The starting design is an antibody Fv modelled against a mycobacterial dihydrolipoamide acyltransferase, possibly a single domain of that enzyme. All the structures and binding outcomes here are computer predictions, not measurements.

Target: MPFVYKIKIPKLGMAVEAATLSAWLVEDGQTIAAGEPLYVAATDKVDQEITSPVSGVVKLIGVVEENYPAGTLIAEITAQ

Starting design: VH: QVQLQESGPGLVAPSQSLSITCTVSGFSLTSYRVNWVRQPPGKGLEWLGMITIKGKTKYNSALKSRLSISKDNSKSQVFLKMNSLHTDDTARYYCARVKLLSMDYWGQGTTLTVSS VL: DIVLTQSPASLSASVGETVTITCRASGNNRRNLAWYQQKQGKSPQLLVYYASRLADGVPSRFSGSGSGTQYSLKINSLQPDDFGSYYCQHYKFGLWTFGGGTKLEIK

This is the structural model for those sequences.
Amino acid sequence: MPFVYKIKIPKLGMAVEAATLSAWLVEDGQTIAAGEPLYVAATDKVDQEITSPVSGVVKLIGVVEENYPAGTLIAEITAQ
Amino acid sequence: QVQLQESGPGLVAPSQSLSITCTVSGFSLTSYRVNWVRQPPGKGLEWLGMITIKGKTKYNSALKSRLSISKDNSKSQVFLKMNSLHTDDTARYYCARVKLLSMDYWGQGTTLTVSS
Amino acid sequence: DIVLTQSPASLSASVGETVTITCRASGNNRRNLAWYQQKQGKSPQLLVYYASRLADGVPSRFSGSGSGTQYSLKINSLQPDDFGSYYCQHYKFGLWTFGGGTKLEIK
């Protein structure tokens, strides 16, 4: 069985409850290596680049420009 | 198949206004942002502005007072309006789809000539 | 208000040579930089995004590199179809900036 790692919008600061998905840095179905940039999350004044925690094939779920509560599922990565 | 196509007046007199329509197909304006870019004859590319998925706009600061970008998601159309034209506005005008913080598909462009 | 300085402004080279085009940003430390090719009379086409990632269908003889304020596009083994103009582009907070361009001509 392939392992599916769930990618969730992070908590970008102690008082920060949500973040905007500002951009995807990969295409849907692309293979990504651990540590490679996956997306940009943004708050009012800060863009933060988020890297992939694992290697695998990406399935994009989150929609660009949507604001999501921390912990919201936005992508899945299927390990090889 | 992703396509963008610009349509405009071709020739306009100075001090008049420009209206250009970008018609898109193969993707939804509810999923992708769109840029406007122009290129004067023999010169480089100049970014004009962007309309976001939710309809917010950003403009080149040098041109902001004369630009207006809007869209109609249901018609798959993005509109560029520029007021107070002068001969320096003569250029080929492009619309382009935003993806990956870049512009992955461009229209063919439409030429605007500003001349009396 | 990022300024991109491309160099050289023009370059002559022969088929089979390797060339490098550079793009310097005035104060950005992010890799949100893209490269475009524009052939005579055509629309620009995306070559590289995020400084070093090839767009779909772009030959591997193209490569992008750089970080901080210094970025490069390298073209190995030039082909006849590679001659034209090249532009770098930066993105920051909804604002887009192009470099001045580099014209690559056949020697």

Numbering is sequential along each chain; antibody residues carry VH or VL, and unprefixed residues are the target's. The Fv meets an acidic surface with basic side chains: VH Arg33 pairs with Glu65, VH Lys54 with Glu66, VH Lys99 with Glu27 and VL Arg30 with Asp47. In CDR-H3, VH Leu100 and VH Leu101 cover the nonpolar Ala23, Leu25 and Val26. Each candidate is built from, and compared with, the best design so far, called the template.

The first candidate is VH K54H + VL F93D. In CDR-H2, the lysine has its Glu66 salt bridge and a backbone hydrogen bond to Glu65; in CDR-L3, the phenylalanine rests against Asp47. Computed binding goes down, and no reliable pose emerges. Both substitutions make the Fv less positive, which probably suits this acidic surface poorly, but their effects cannot be separated.

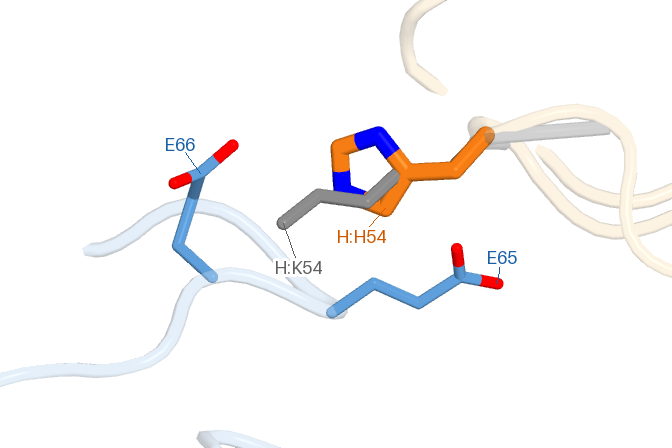
VH K54H overlaid on the template's pose near Glu65 and Glu66, with the old side chain gray, the new one orange and target residues blue. Dashes in these pictures mark polar contacts in a single prediction; the text follows the consensus of the predictions, so the two can differ.

Next, VH L100M replaces the leucine lying on Leu25 and Val26. The candidate ranks higher and becomes the template. Methionine keeps both contacts and also reaches Glu27, against which VH Lys99 stops packing. A longer, flexible side chain may follow this stretch of surface better.

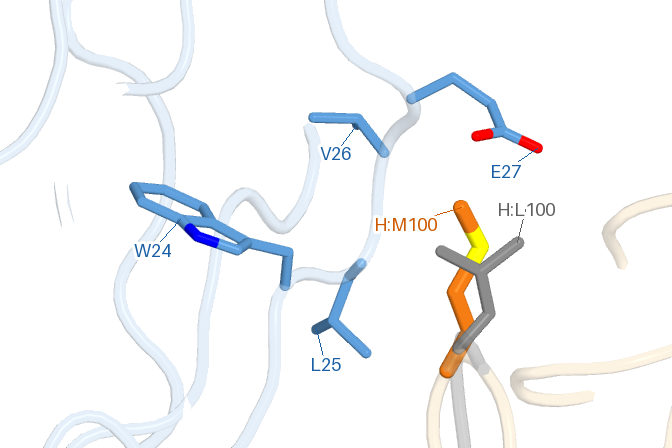
VH L100M with Trp24, Leu25, Val26 and Glu27.

VH R33H alters the CDR-H1 arginine that lies against Glu65, pairs with its charge and hydrogen-bonds to the Ser22 backbone. The predicted loss is large, and the Fv cannot be placed with confidence. Histidine, shorter and mostly neutral, probably cannot supply those polar interactions.

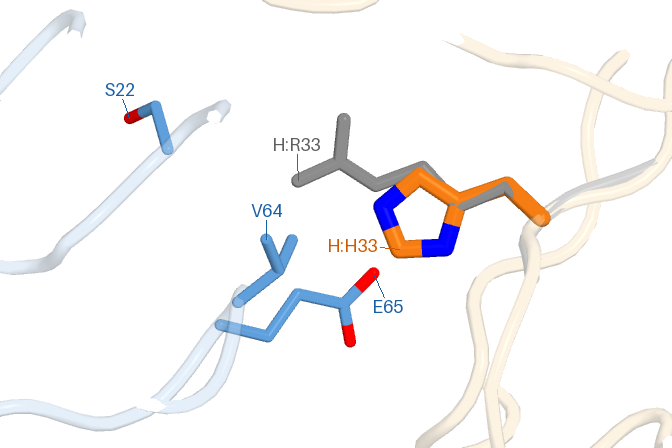
VH R33H overlaid on the template's pose, with Ser22, Val64 and Glu65.

VH K54S + VL R30N changes the partner of Glu66 and a CDR-L1 arginine that, in this template, hydrogen-bonds to the Asp47 backbone. Computed binding drops sharply, leaving no dependable pose. Losing two positive charges is a plausible cause, though neither substitution is tested alone.

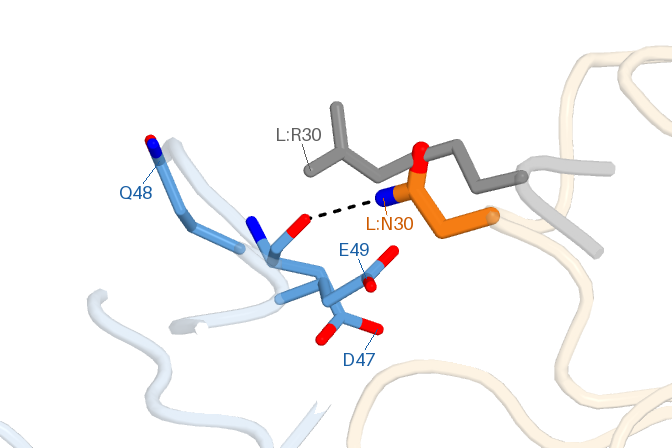
VL R30N with Asp47, Gln48 and Glu49.

In VH L101I + VL F93D, the outgoing leucine touches Ala23, and the phenylalanine touches Val46 and Asp47. This candidate ranks far lower. Its geometry is uncertain, but isoleucine's branch near the backbone may fit poorly, and aspartate may be repelled by Asp47.

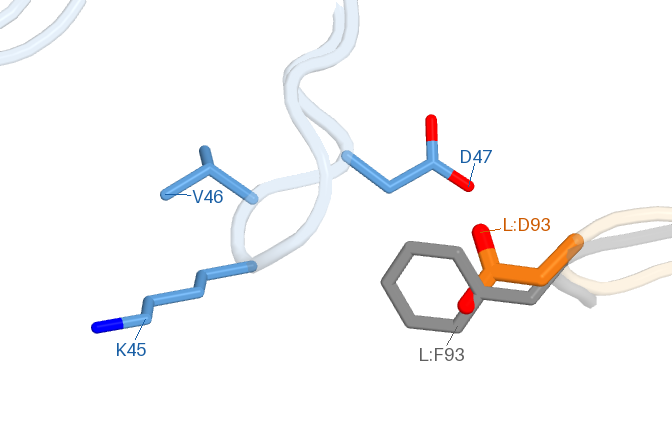
VL F93D overlaid on the template's pose, with Lys45, Val46 and Asp47.

VH I53H exchanges a CDR-H2 isoleucine that sits on Val64 and Glu65 and hydrogen-bonds to the latter through its backbone. The substitution is predicted to be very harmful. There is no trustworthy pose to inspect, although a polar ring may be a poor replacement for an aliphatic group beside valine.

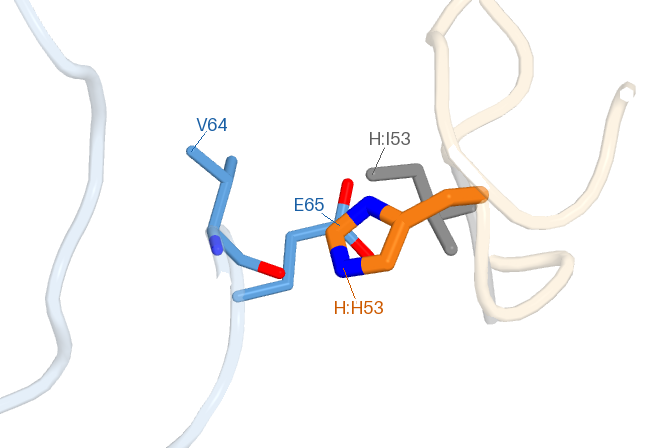
VH I53H overlaid on the template's pose, with Val64 and Glu65.

VH R33Y puts tyrosine in place of the arginine linking Ser22 and Glu65. Computed binding falls steeply, and the complex has no well-defined arrangement. Tyrosine can donate a hydrogen bond but cannot form a salt bridge, so Glu65 is presumably left wanting a positive partner.

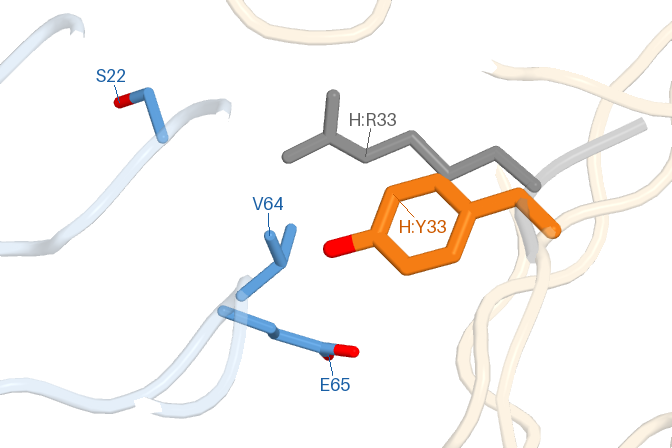
VH R33Y with Ser22, Val64 and Glu65.

VL R30S + Y50F replaces the arginine at the Asp47 backbone and a CDR-L2 tyrosine that contacts Leu25, Pro37 and Glu49, hydrogen-bonding to the last. The result is a predicted gain, and both substitutions enter the template. VL Ser30 makes no lasting contact, VL Phe50 keeps the packing without the hydrogen bond, and VH Leu101 now reaches Val40. That added packing may outweigh the lost polar bonds, but neither substitution can be credited separately.

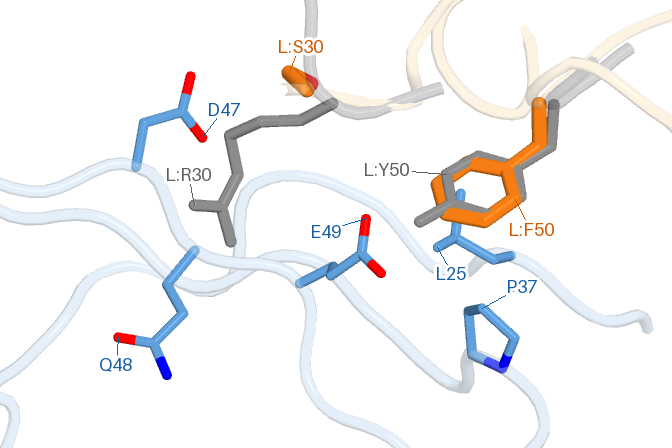
VL R30S + Y50F with Leu25, Pro37, Asp47, Q48's position and Glu49.

VL F93D now comes alone, where the phenylalanine lies along Lys45, Val46 and Asp47 and makes a backbone hydrogen bond to Asp47. It ranks lower. The aspartate loses these contacts and sits near the like charge of Asp47, suggesting both lost packing and repulsion. It may therefore have contributed to the earlier paired losses.

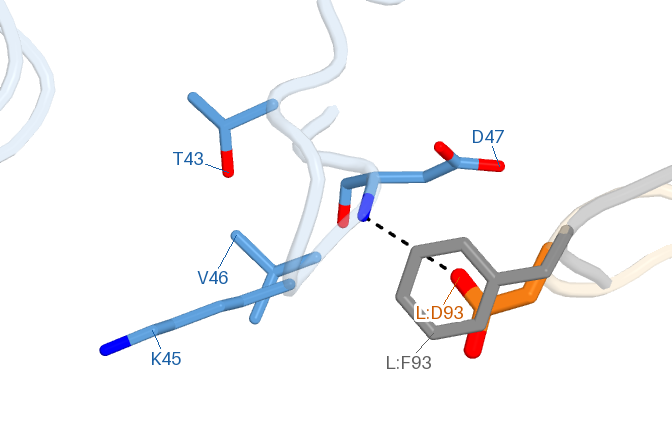
VL F93D with Thr43, Lys45, Val46 and Asp47.

VH L101P replaces the leucine now resting on Ala23 and Val40. A large predicted loss follows, with no convincing placement of the Fv. Proline has less reach and restricts the backbone, so it may distort CDR-H3.

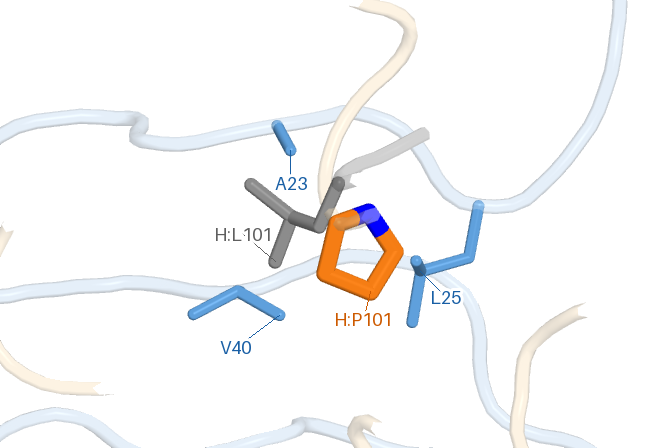
VH L101P overlaid on the template's pose, with Ala23, Leu25 and Val40.

VH L101Y swaps the same leucine, on Ala23 and Val40, for an aromatic residue. Computed binding goes far down, and the pose is unresolved. Together with proline and, less directly, isoleucine, this suggests a site that suits leucine's particular size and shape.

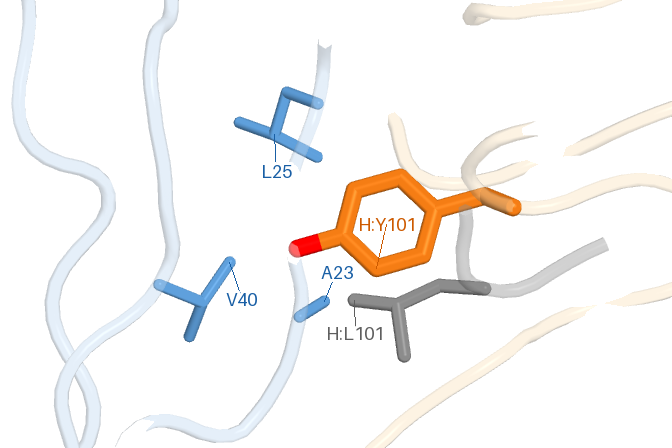
VH L101Y with Ala23, Leu25 and Val40.

VH R33H returns on the current template, whose arginine still engages Ser22 and Glu65. Again it ranks far lower and yields no reliable pose. The intervening VL substitutions apparently do nothing to cover for the arginine.

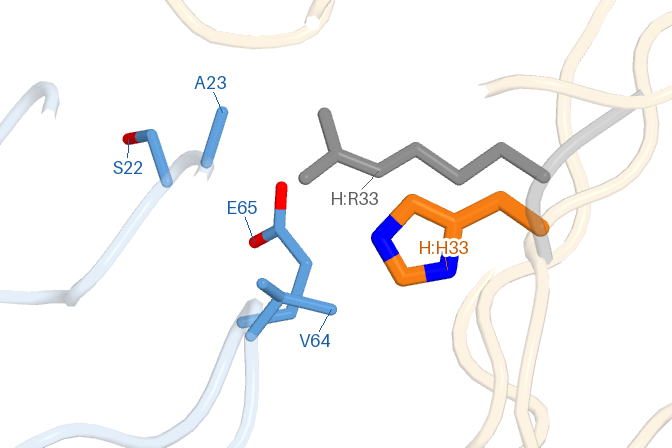
VH R33H with Ser22, Ala23, Val64 and Glu65.

VL F50Y + Y91K restores tyrosine where phenylalanine meets Leu25, Pro37 and Glu49, and replaces a CDR-L3 tyrosine that only grazes Asp47. Computed binding goes up, making this the template. VL Tyr50 regains its hydrogen bond to Glu49, while VL Lys91 hydrogen-bonds to Ser22, backbone included, and forms a salt bridge with Glu65.

The heavy-chain contacts shift too. VH Arg33 gains Val64, VH Met50 gains Glu65, and VH Ile53 trades packing on Glu65 for Val63; both VH Ile53 and VH Lys54 lose their backbone bonds to Glu65. The new salt bridge is an appealing explanation, but the restored hydroxyl could also contribute.

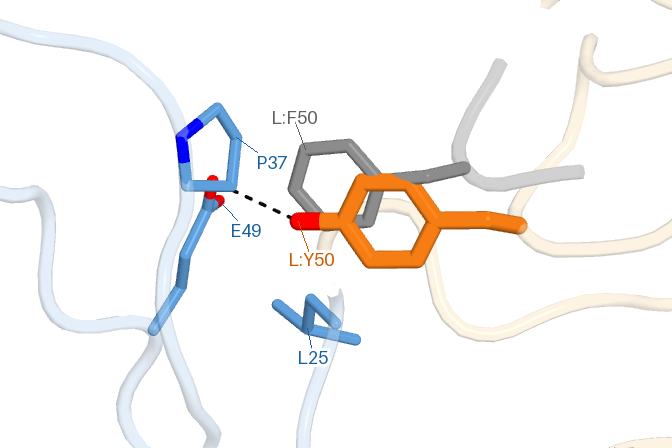
VL F50Y with Leu25, Pro37 and Glu49.

VH R33V puts a small nonpolar residue in place of the arginine, which now touches Val64 as well as bonding to Ser22 and Glu65. It is predicted to be helpful and is carried forward. Valine only brushes Val64 and Glu65, so its contacts do not explain the gain. Probably VL Lys91, absent when histidine and tyrosine were tried, now satisfies Ser22 and Glu65, and removing the arginine eases crowding between positive charges. Valine is never tested without that lysine, so this remains an inference.

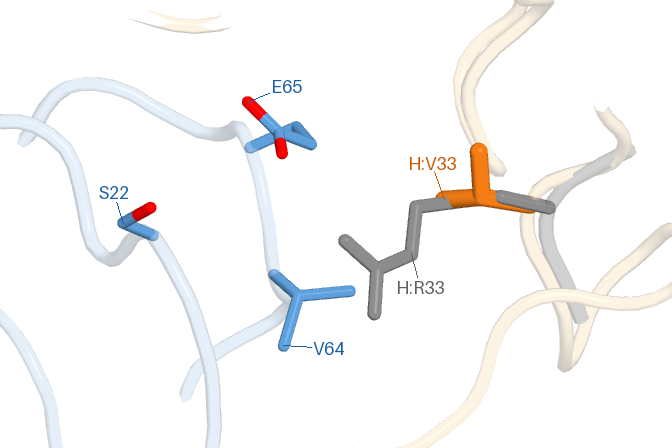
VH R33V with Ser22, Val64 and Glu65.

VL G94F adds a ring at a CDR-L3 glycine that has no persistent target contact. The candidate ranks higher and is kept. The phenylalanine makes no regular contact either, while VL Arg31 loses a salt bridge to Glu49, VL Lys91 its bond to the Ser22 backbone, and VL Lys92 its packing against Asp47. These contacts do not account for the gain; an effect on loop shape is possible.

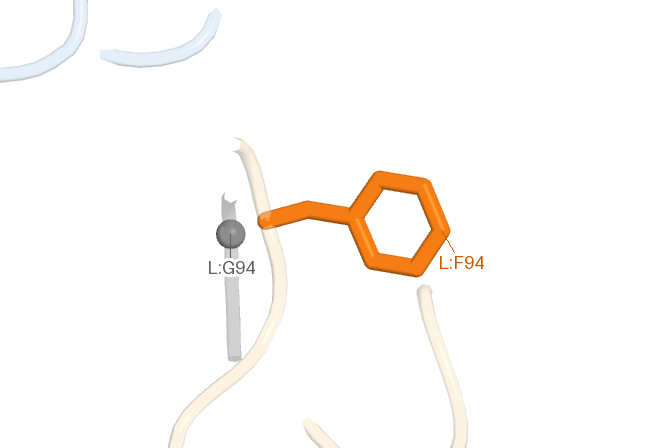
VL G94F, with no target residue near enough to draw.

This last template is the best design overall and ranks far above the start in predicted binding. It carries VH R33V + L100M and VL R30S + Y91K + G94F, and its interface is modelled with confidence.

Final design: VH: QVQLQESGPGLVAPSQSLSITCTVSGFSLTSYVVNWVRQPPGKGLEWLGMITIKGKTKYNSALKSRLSISKDNSKSQVFLKMNSLHTDDTARYYCARVKMLSMDYWGQGTTLTVSS VL: DIVLTQSPASLSASVGETVTITCRASGNNSRNLAWYQQKQGKSPQLLVYYASRLADGVPSRFSGSGSGTQYSLKINSLQPDDFGSYYCQHKKFFLWTFGGGTKLEIK

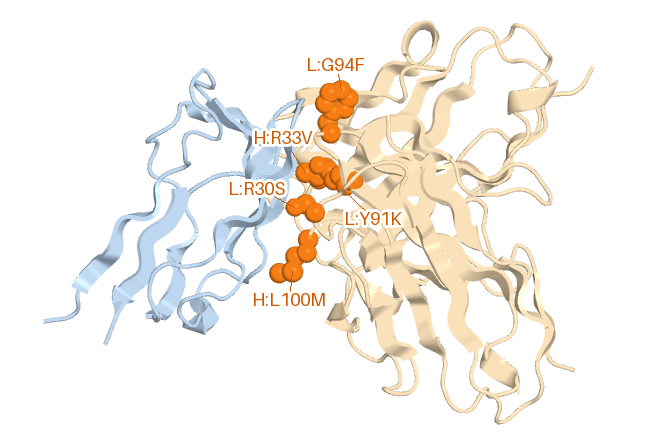
The final complex, with the target pale blue, the Fv pale orange and side chains that differ from the start as orange spheres.

For this target, the predictions favor nonpolar packing combined with well-placed partners for its acidic residues. CDR-H3 supplies a flexible VH Met100 on Leu25 and Val26, and VH Leu101 on Ser22 and Ala23. Aliphatic VH Ile53 meets Val63, while aromatic VL Phe93 lies along Ala42, Thr43 and Asp44 and bonds to Asp47 through its backbone. Glu65 appears to need a positive partner that also reaches Ser22, a role filled by VL Lys91, alongside which valine is preferred to arginine at VH position 33. VH Lys99 pairs with Glu27, and VL Asn32, VL Tyr50 and VL Arg53 hydrogen-bond to Asp47, Glu49 and the Leu25 backbone respectively, though none of these is tested in isolation.

The predictions disfavor an acidic side chain beside Asp47, histidine at VH position 53, proline or a bulky ring at VH position 101, and removing the positive partner of Glu65 before another is in place.